Substitutions in a minibinder against the taurine import ATP-binding protein TauB

The binder covers a surface of TauB, from Pseudomonas syringae pv. tomato, formed by several loops, the strands beside them and neighbouring helices. It is a helical protein of 78 residues. Nothing here has been measured: every structure and every outcome is a computed prediction.

Target sequence: MALLQLEGIGAHYPGAAAPVLENINLSLGPQQLLVALGPSGSGKTSLLNLIAGFVTPSGGRITLDGSAVEGPGAERGVVFQDNALLPWQDVLANVAFGLELAGVSRSEREAKAREMLALVDLIGFEQRRIWELSGGQRQRVGLARALAADPRILLMDEPFGALDAFTREQMQELLLQVWQRTAKPVFLITHDIEEAVFLATDLILLAPDPGRIAQHLQLDFGRRYSAGESARAIKSDPGFIETREQVLASVFAQRAGEQRA

Starting binder sequence: MELEEALKRLDEALDNYVKTGDVKYLQEIIDILMEMGRGLYIYVIFIQIAYKKGKDKEKIKKIVEEIKKRLKEYEKKR

Predicted structure:
Amino acid sequence: MALLQLEGIGAHYPGAAAPVLENINLSLGPQQLLVALGPSGSGKTSLLNLIAGFVTPSGGRITLDGSAVEGPGAERGVVFQDNALLPWQDVLANVAFGLELAGVSRSEREAKAREMLALVDLIGFEQRRIWELSGGQRQRVGLARALAADPRILLMDEPFGALDAFTREQMQELLLQVWQRTAKPVFLITHDIEEAVFLATDLILLAPDPGRIAQHLQLDFGRRYSAGESARAIKSDPGFIETREQVLASVFAQRAGEQRA
Amino acid sequence: MELEEALKRLDEALDNYVKTGDVKYLQEIIDILMEMGRGLYIYVIFIQIAYKKGKDKEKIKKIVEEIKKRLKEYEKKR
Repeated sequence: MALLQLEGIGAHYPGAAAPVLENINLSLGPQQLLVALGPSGSGKTSLLNLIAGFVTPSGGRITLDGSAVEGPGAERGVVFQDNALLPWQDVLANVAFGLELAGVSRSEREAKAREMLALVDLIGFEQRRIWELSGGQRQRVGLARALAADPRILLMDEPFGALDAFTREQMQELLLQVWQRTAKPVFLITHDIEEAVFLATDLILLAPDPGRIAQHLQLDFGRRYSAGESARAIKSDPGFIETREQVLASVFAQRAGEQRA
Repeated sequence: MELEEALKRLDEALDNYVKTGDVKYLQEIIDILMEMGRGLYIYVIFIQIAYKKGKDKEKIKKIVEEIKKRLKEYEKKR
């Protein structure tokens, strides 16, 4: 069971006029898919970078299962919009690469990589080259690569932002299926309001100047999908539509400036 | 930073790390990758895995050389 905790987290980069994030308190545990939504400059990316260990907080502490996060580590699997797959290696070798570096035998790492490819619906793609893949297939490989190291949590930064609408919807559904099967906590940032409402069990709205949690919603649309309800039925539900519109209005209210200059 | 500057700095830091084993050059490689872009953060994780296992110089050299090939291919395709 993985539990990520942020306690009083602040981020103030040297030379900056103001902190990027202030007093962030957040937890993420089993069966949660937490989505952070907010306008440009709200600190979404900084928050993910702190959790990933790429940046050290200026205040507060971040723990995973009670142990301090002190830099990047494989226990936090990261999926980016551009996953920087190794184009000179086939799909299987890409998925297995972290295990290869960790000294896992060829037979073990290839078996694990094949298992992860099956999980993301890429059975039969093992020997494909990276340039032969569509954008959605590349994202599936990136997700499989992150999962192959058996991380305790997944961190996702605009993972579907470069995809067309149909492919994006397919990838959102795949994510929920993987989340259901693996039970791994997910922290995901996006600017896409419908995506956030559909996926999240926990949706946080970040406000800028400084980045802070303005609202925290608990939602169940992704759970309904994982329980067997069709995505079309969920997205046509008046409750989904109302929630999406309320979130949109909240994002606009944050930009309309309850802050004075 | 500019792509050509980053490639030059990676070469220099890698050569120095391979010659000396001094961790300051490994940290310089990591810093360059983190400055180049968020999509390269996975390679930072790979470098840290290789370093923690020991016998790391050849694996880190392989990782950096493969990163450089990727970066050069993207430059030519643009």

Each trial modifies the incumbent, the best design so far, and is compared with it. Substitutions always refer to the binder.

The first trial is Ile49Ser, and as long as it is included, the binder is predicted to fall far below the incumbent. Ile49, in the third helix, rests against target Ala74, Leu101 and Ala102, whereas the variant has no reliable docked structure. A small hydroxyl side chain probably cannot cover this nonpolar patch.

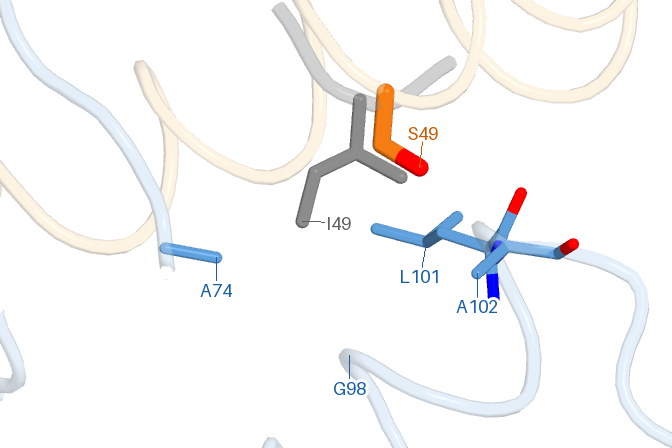
Ile49Ser overlaid on the earlier pose near target Ala74, Leu101 and Ala102, with the old side chain gray, the new one orange and target residues blue. Each close-up shows one of several predicted models, with close polar atoms joined by dashes; only those that persist from model to model count as bonds in the text.

Combining Ile45Leu, Phe46Leu and Glu66Gln is expected to weaken binding greatly. Originally Ile45 contacts target Ala74 and Val78, Phe46 contacts target Phe97, Gly98 and Leu101, and Glu66 hydrogen-bonds to target Trp88. The variant cannot be placed with confidence. Both leucines preserve hydrophobicity, so shape may matter, but the three effects cannot be separated.

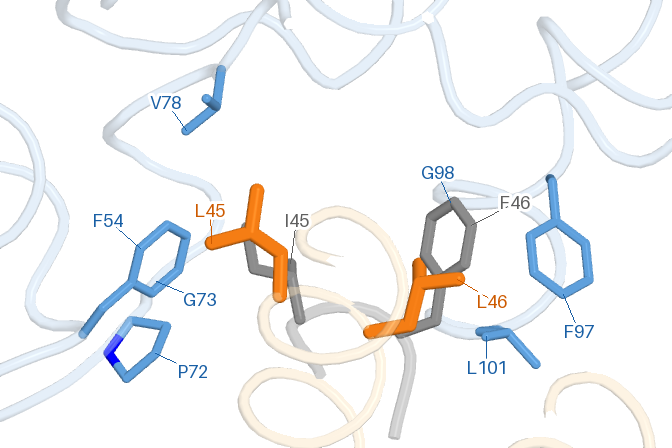
Ile45Leu and Phe46Leu with target Val78, Phe97, Gly98 and Leu101.

A binder carrying Ile30Ala, Gly54Ser and Lys55Gly outperforms the incumbent by a large predicted margin. Ala30, in the second helix, packs against target Phe54, where Ile30 had no stable contact. Binder Ser54 adds a hydrogen bond to the backbone of target Leu101, while position 55 stays out of contact. Binder Met34 leaves target Phe54, but Gln27 engages that ring and the target Gly53 backbone, and Leu26 reaches target Pro72. The second helix appears to seat differently, although no single substitution can be credited. All three are carried forward.

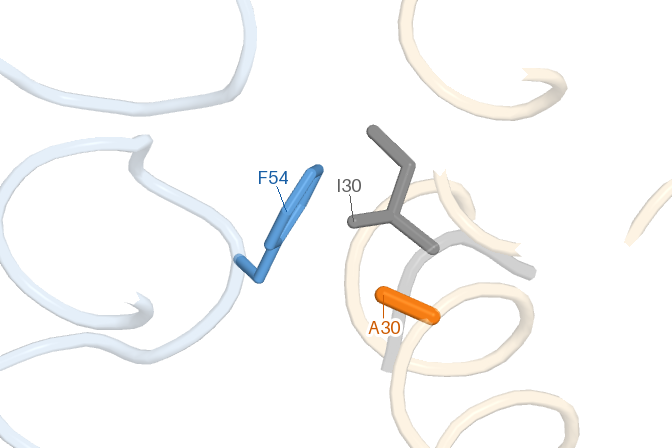
Ile30Ala beside target Phe54, with the old binder overlaid on the new pose.

When Phe46Thr is introduced, predicted binding is greatly weakened. In the incumbent, Phe46 lies against target Phe97, Leu101 and Arg145; with threonine, no dependable complex emerges. The site seems to need a large nonpolar surface, which the ring supplies.

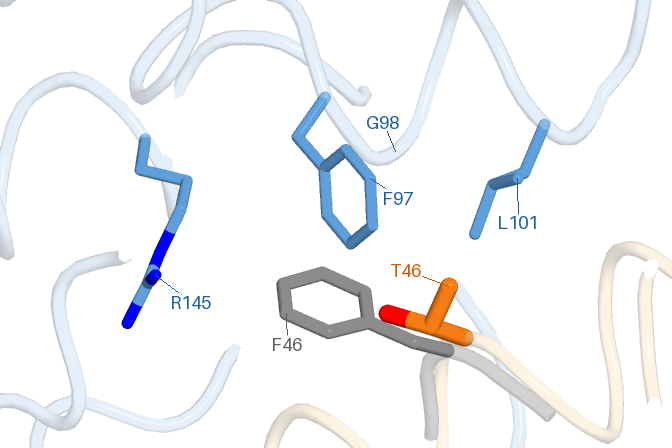
Phe46Thr with target Phe97, Gly98, Leu101 and Arg145.

For Met34Leu, Ile45Asn and Gln48Phe together, the computed change in binding is a large decrease. Ile45 packs against target Phe54 and Val78, which Asn45 only grazes. Position 34 remains marginal, position 48 keeps target Pro72, and binder Leu26 and Gln27 lose contacts. A polar amide between hydrophobic residues is a plausible cause, though it is not tested alone.

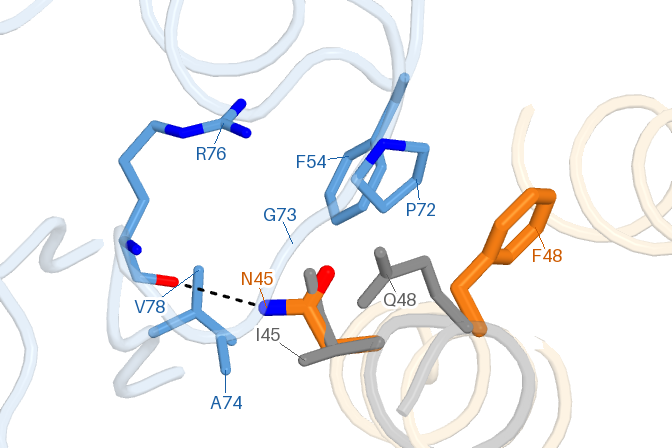
Ile45Asn and Gln48Phe with target Phe54, Pro72 and Val78.

With Gln27His included, the binder is predicted to track the incumbent closely. Like glutamine, histidine hydrogen-bonds to target Thr56 and the Gly53 backbone and rests on target Phe54, so the two appear interchangeable. An added bond to the target Glu70 backbone and contact between binder Met34 and target Val55 bring no evident gain. Gln27 is retained.

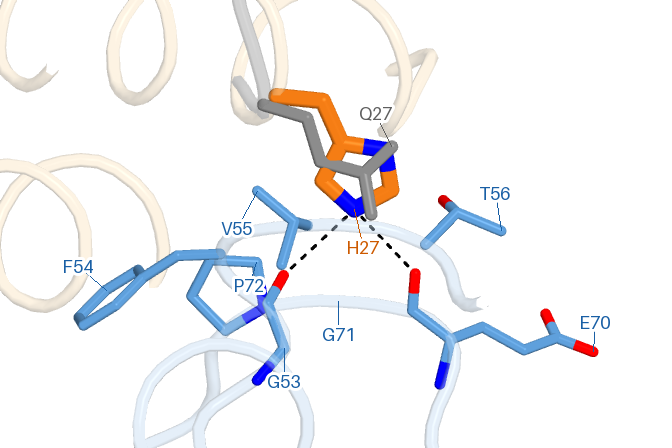
Gln27His with target Gly53, Phe54, Thr56 and Glu70.

Ala50Glu is expected to weaken binding severely. Ala50 sits against target Leu101, and the glutamate variant finds no convincing orientation. A longer, charged side chain probably fits poorly against the leucine, and nearby target Glu100 may repel it.

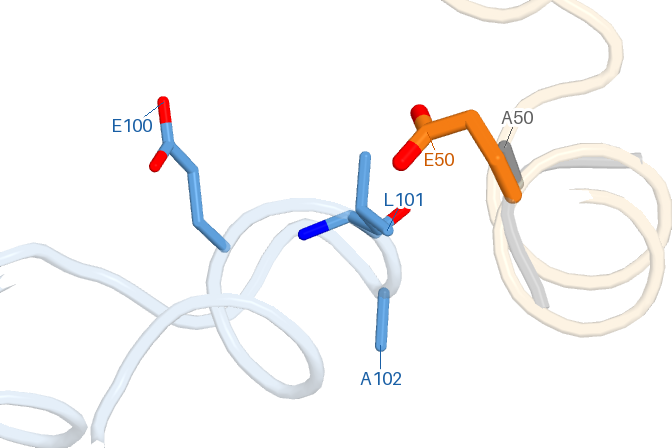
Ala50Glu overlaid on the earlier pose near target Glu100, Leu101 and Ala102.

The variant carrying Val23Gly, Ala30Leu and Tyr43Phe underperforms the incumbent in predicted binding. Gly23 gives up the valine's contact with target Gly71. Phe43 still lies against target Ala84 and Leu86 but lacks the hydroxyl that bonds to the Ala84 backbone. Leu30 reaches target Pro72 as well as Phe54, while binder Leu26 loses Pro72 and Gln27 trades its contacts with target Gly53 and Phe54 for a bond to the Phe54 backbone. Any of these changes could contribute.

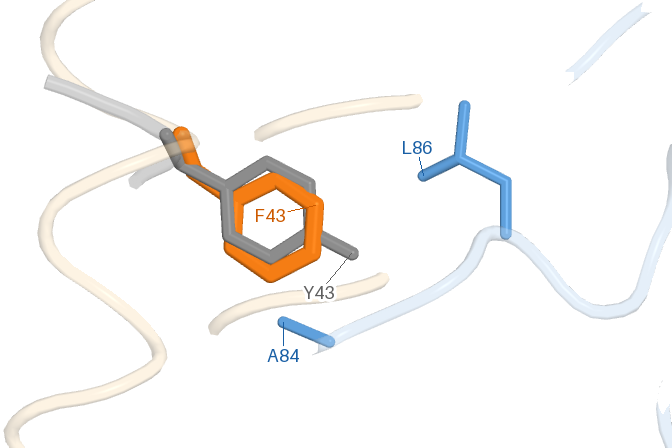
Tyr43Phe with target Ala84 and Leu86.

When Gly39Asn is introduced, modelled binding improves. Gly39, in the loop before the third helix, only brushes target Phe80, Asp82 and Ala84, whereas asparagine packs against the Phe80 ring. This added surface may outweigh the loss of a hydrogen bond from binder Tyr74 to target Asp82. Asn39 joins the incumbent.

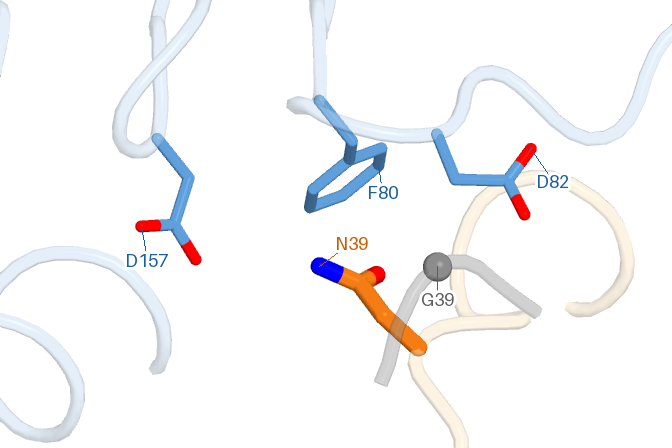
Gly39Asn with target Phe80, Asp82 and Asp157.

For Ser54Pro, the predicted change in binding is a steep decrease. Binder Ser54 hydrogen-bonds to the target Leu101 backbone, and the proline variant has no trustworthy binding mode. Proline cannot donate a hydrogen bond and may also distort the end of the third helix.

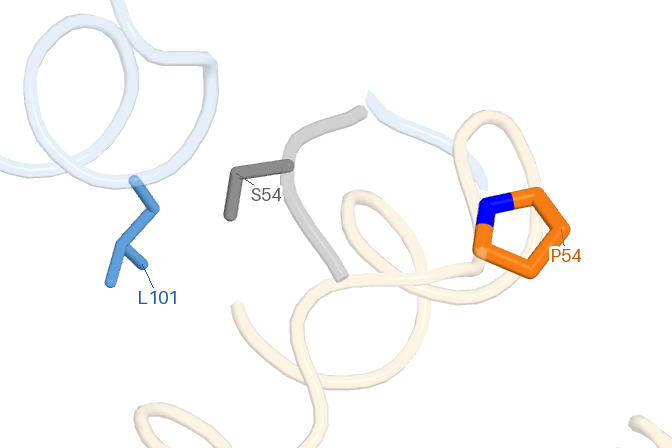
Ser54Pro overlaid on the earlier pose beside target Leu101.

As long as Ile42Gln is present, the binder is expected to perform far worse than the incumbent. Ile42 packs against target Phe80, but glutamine makes only glancing contact with target Val78 and Arg145. A flexible polar side chain appears to be a poor replacement for branched hydrocarbon here.

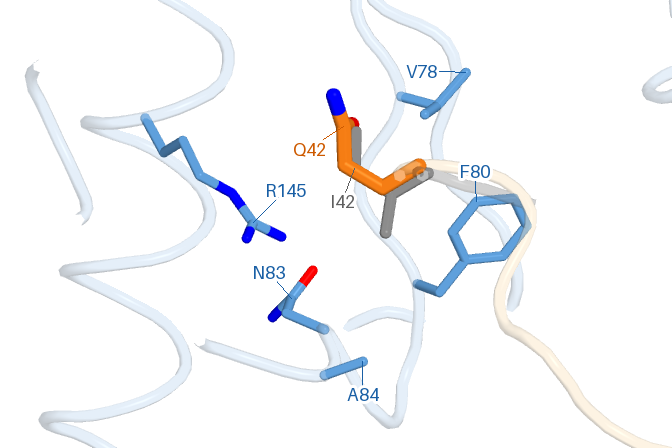
Ile42Gln with target Val78, Phe80 and Arg145.

Ala30Val is predicted to strengthen binding. Both residues contact target Phe54, and binder Val44 loses its contact with that ring, so the contacts alone do not explain the gain. Valine may cover the ring more fully while remaining compact. It is carried forward.

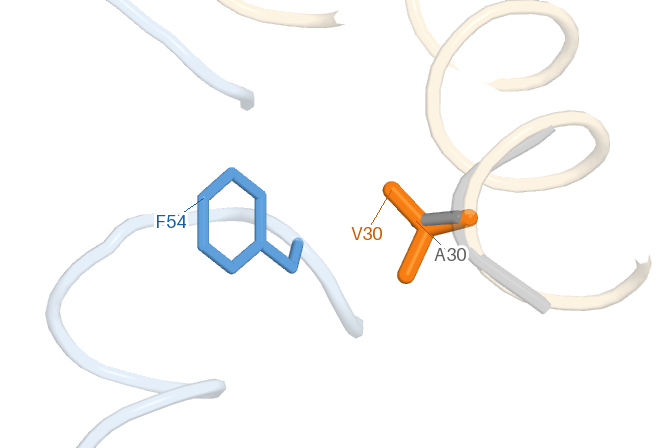
Ala30Val beside target Phe54.

A binder carrying Lys62Arg roughly matches the incumbent in computed binding. Lys62, in the fourth helix, leans on target Trp88, whereas arginine keeps the charge but has no persistent partner. The lysine contact therefore seems to contribute little. Lys62 stays.

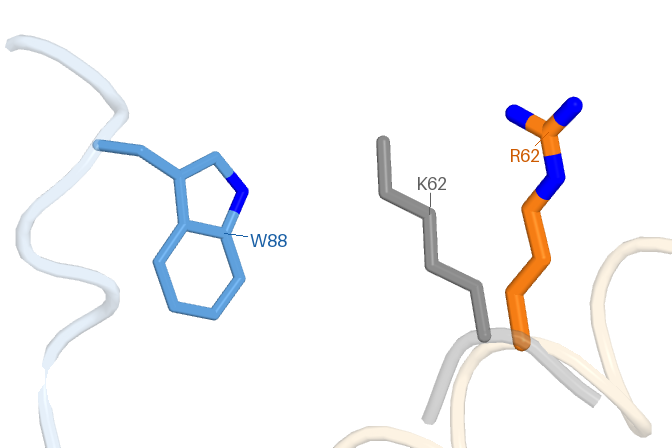
Lys62Arg beside target Trp88.

When Ile49Ala, Ala50Gly and Arg70Ser are introduced together, predicted binding is weakened. Ala49 loses the isoleucine's contacts with target Ala74, Leu101 and Ala102, and Gly50 scarcely reaches Leu101. Ser70 touches target Trp88, replacing the arginine's packing on target Ala84 and its bond to the Leu85 backbone. Binder Phe46 and Ser54 also release target Leu101, and Gln48 leaves Pro72. New contacts from binder Asn39, Ile42 and Tyr43 apparently do not compensate, though the responsible substitution is not isolated.

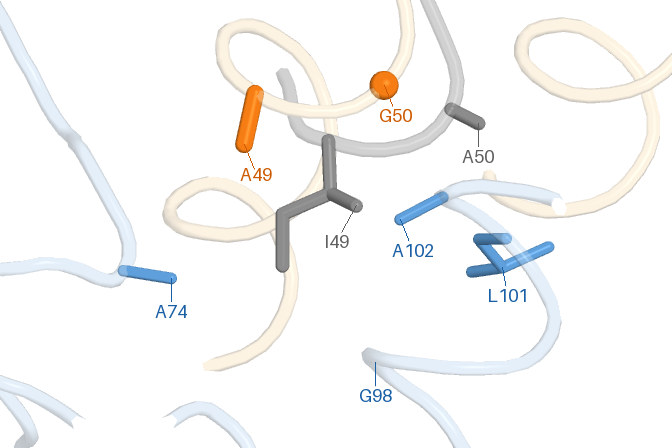
Ile49Ala and Ala50Gly with target Ala74, Leu101 and Ala102.

For Ile49Leu, Ala50Met and Lys53Gly, the modelled change in binding is a large decrease. Leu49 keeps target Ala74 but exchanges Leu101 and Ala102 for Gly98. Met50 still contacts target Leu101, while Gly53 largely forfeits the lysine's packing on target Ala102. Binder Val23, Leu26 and Gln27 lose contacts as Met34 and Ile42 gain others. This suggests that the altered shape shifts the whole binder, without showing which substitution does so.

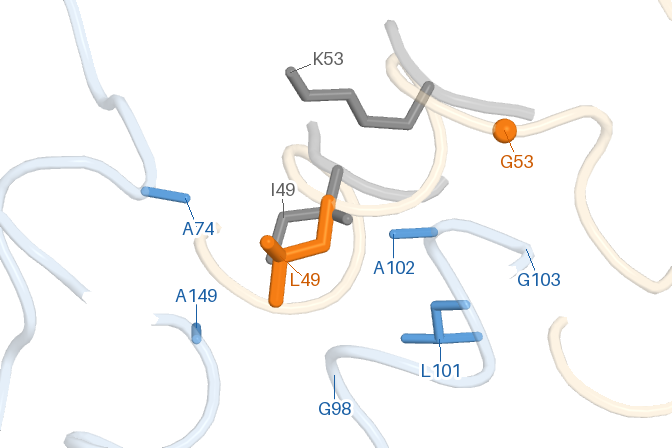
Ile49Leu and Lys53Gly with target Ala74, Gly98, Leu101 and Ala102.

With Lys59His included, the binder is predicted to lag far behind the incumbent. Histidine preserves the lysine's packing on target Glu100 and Leu101 and adds a hydrogen bond to Glu100, while binder Arg70 and Tyr74 gain polar contacts with target Asp82. The local contacts thus do not explain the result. Weaker charge pairing with Glu100 may matter, as may the distant contacts lost by binder Val23, Leu26 and Gln27.

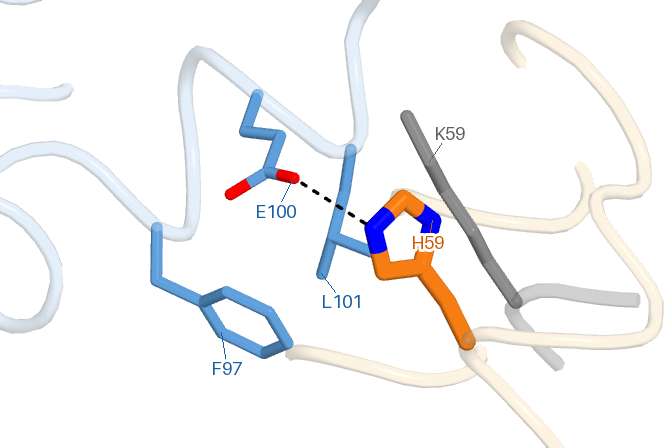
Lys59His with target Phe97, Glu100 and Leu101.

Ile45Ala is expected to weaken binding greatly. Ile45 spans target Phe54 and Val78, whereas alanine merely skims target Pro72. Binder Val44 loses Pro72, and Gln48 gains a hydrogen bond to its backbone. Since alanine is itself nonpolar, the likely problem is unfilled space.

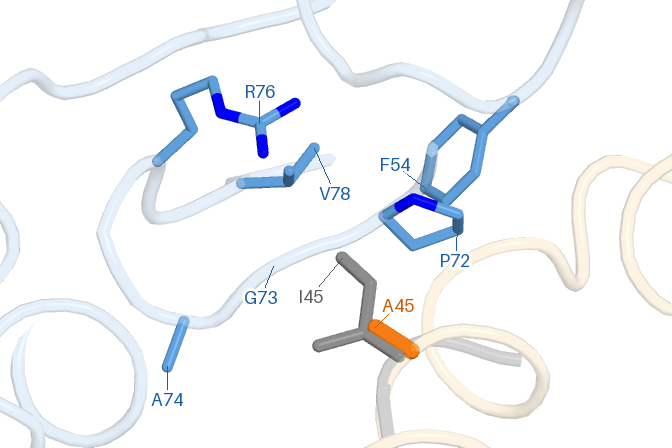
Ile45Ala with target Phe54, Pro72 and Val78.

The best design overall is the one obtained with Ala30Val. It differs from the start by Ile30Val, Gly39Asn, Gly54Ser and Lys55Gly, has a confidently modelled interface and is predicted to bind far better.

Final binder sequence: MELEEALKRLDEALDNYVKTGDVKYLQEIVDILMEMGRNLYIYVIFIQIAYKKSGDKEKIKKIVEEIKKRLKEYEKKR

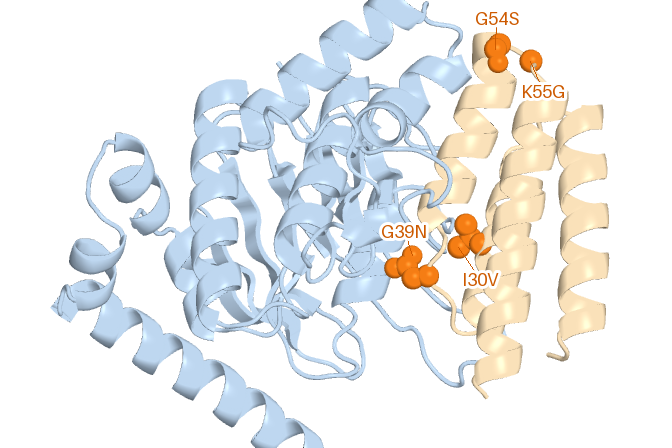
The final complex, with the target pale blue, the binder pale orange and side chains that differ from the start as orange spheres.

The predictions favor a closely fitted hydrophobic face on the binder's third helix. Ile42 and Ile45 cover the target region around Phe54, Val78 and Phe80, while Phe46, Ile49 and the small Ala50 meet the target helix bearing Phe97, Leu101 and Ala102. Every variant that alters one of these five binder positions fares worse, including those with leucine, although leucine appears there only alongside other substitutions.

Around this core, the predictions favor valine over alanine at binder position 30 against target Phe54, asparagine over glycine at 39 against target Phe80, and lysine over histidine at 59 beside target Glu100. Binder Ser54 and Tyr43 offer hydrogen bonds to the target backbone and appear worth keeping, though neither bond's contribution is isolated. Position 27 accepts glutamine or histidine, and position 62 lysine or arginine. The changes to avoid are polar or undersized residues in the hydrophobic core, glutamate at 50 and proline at 54.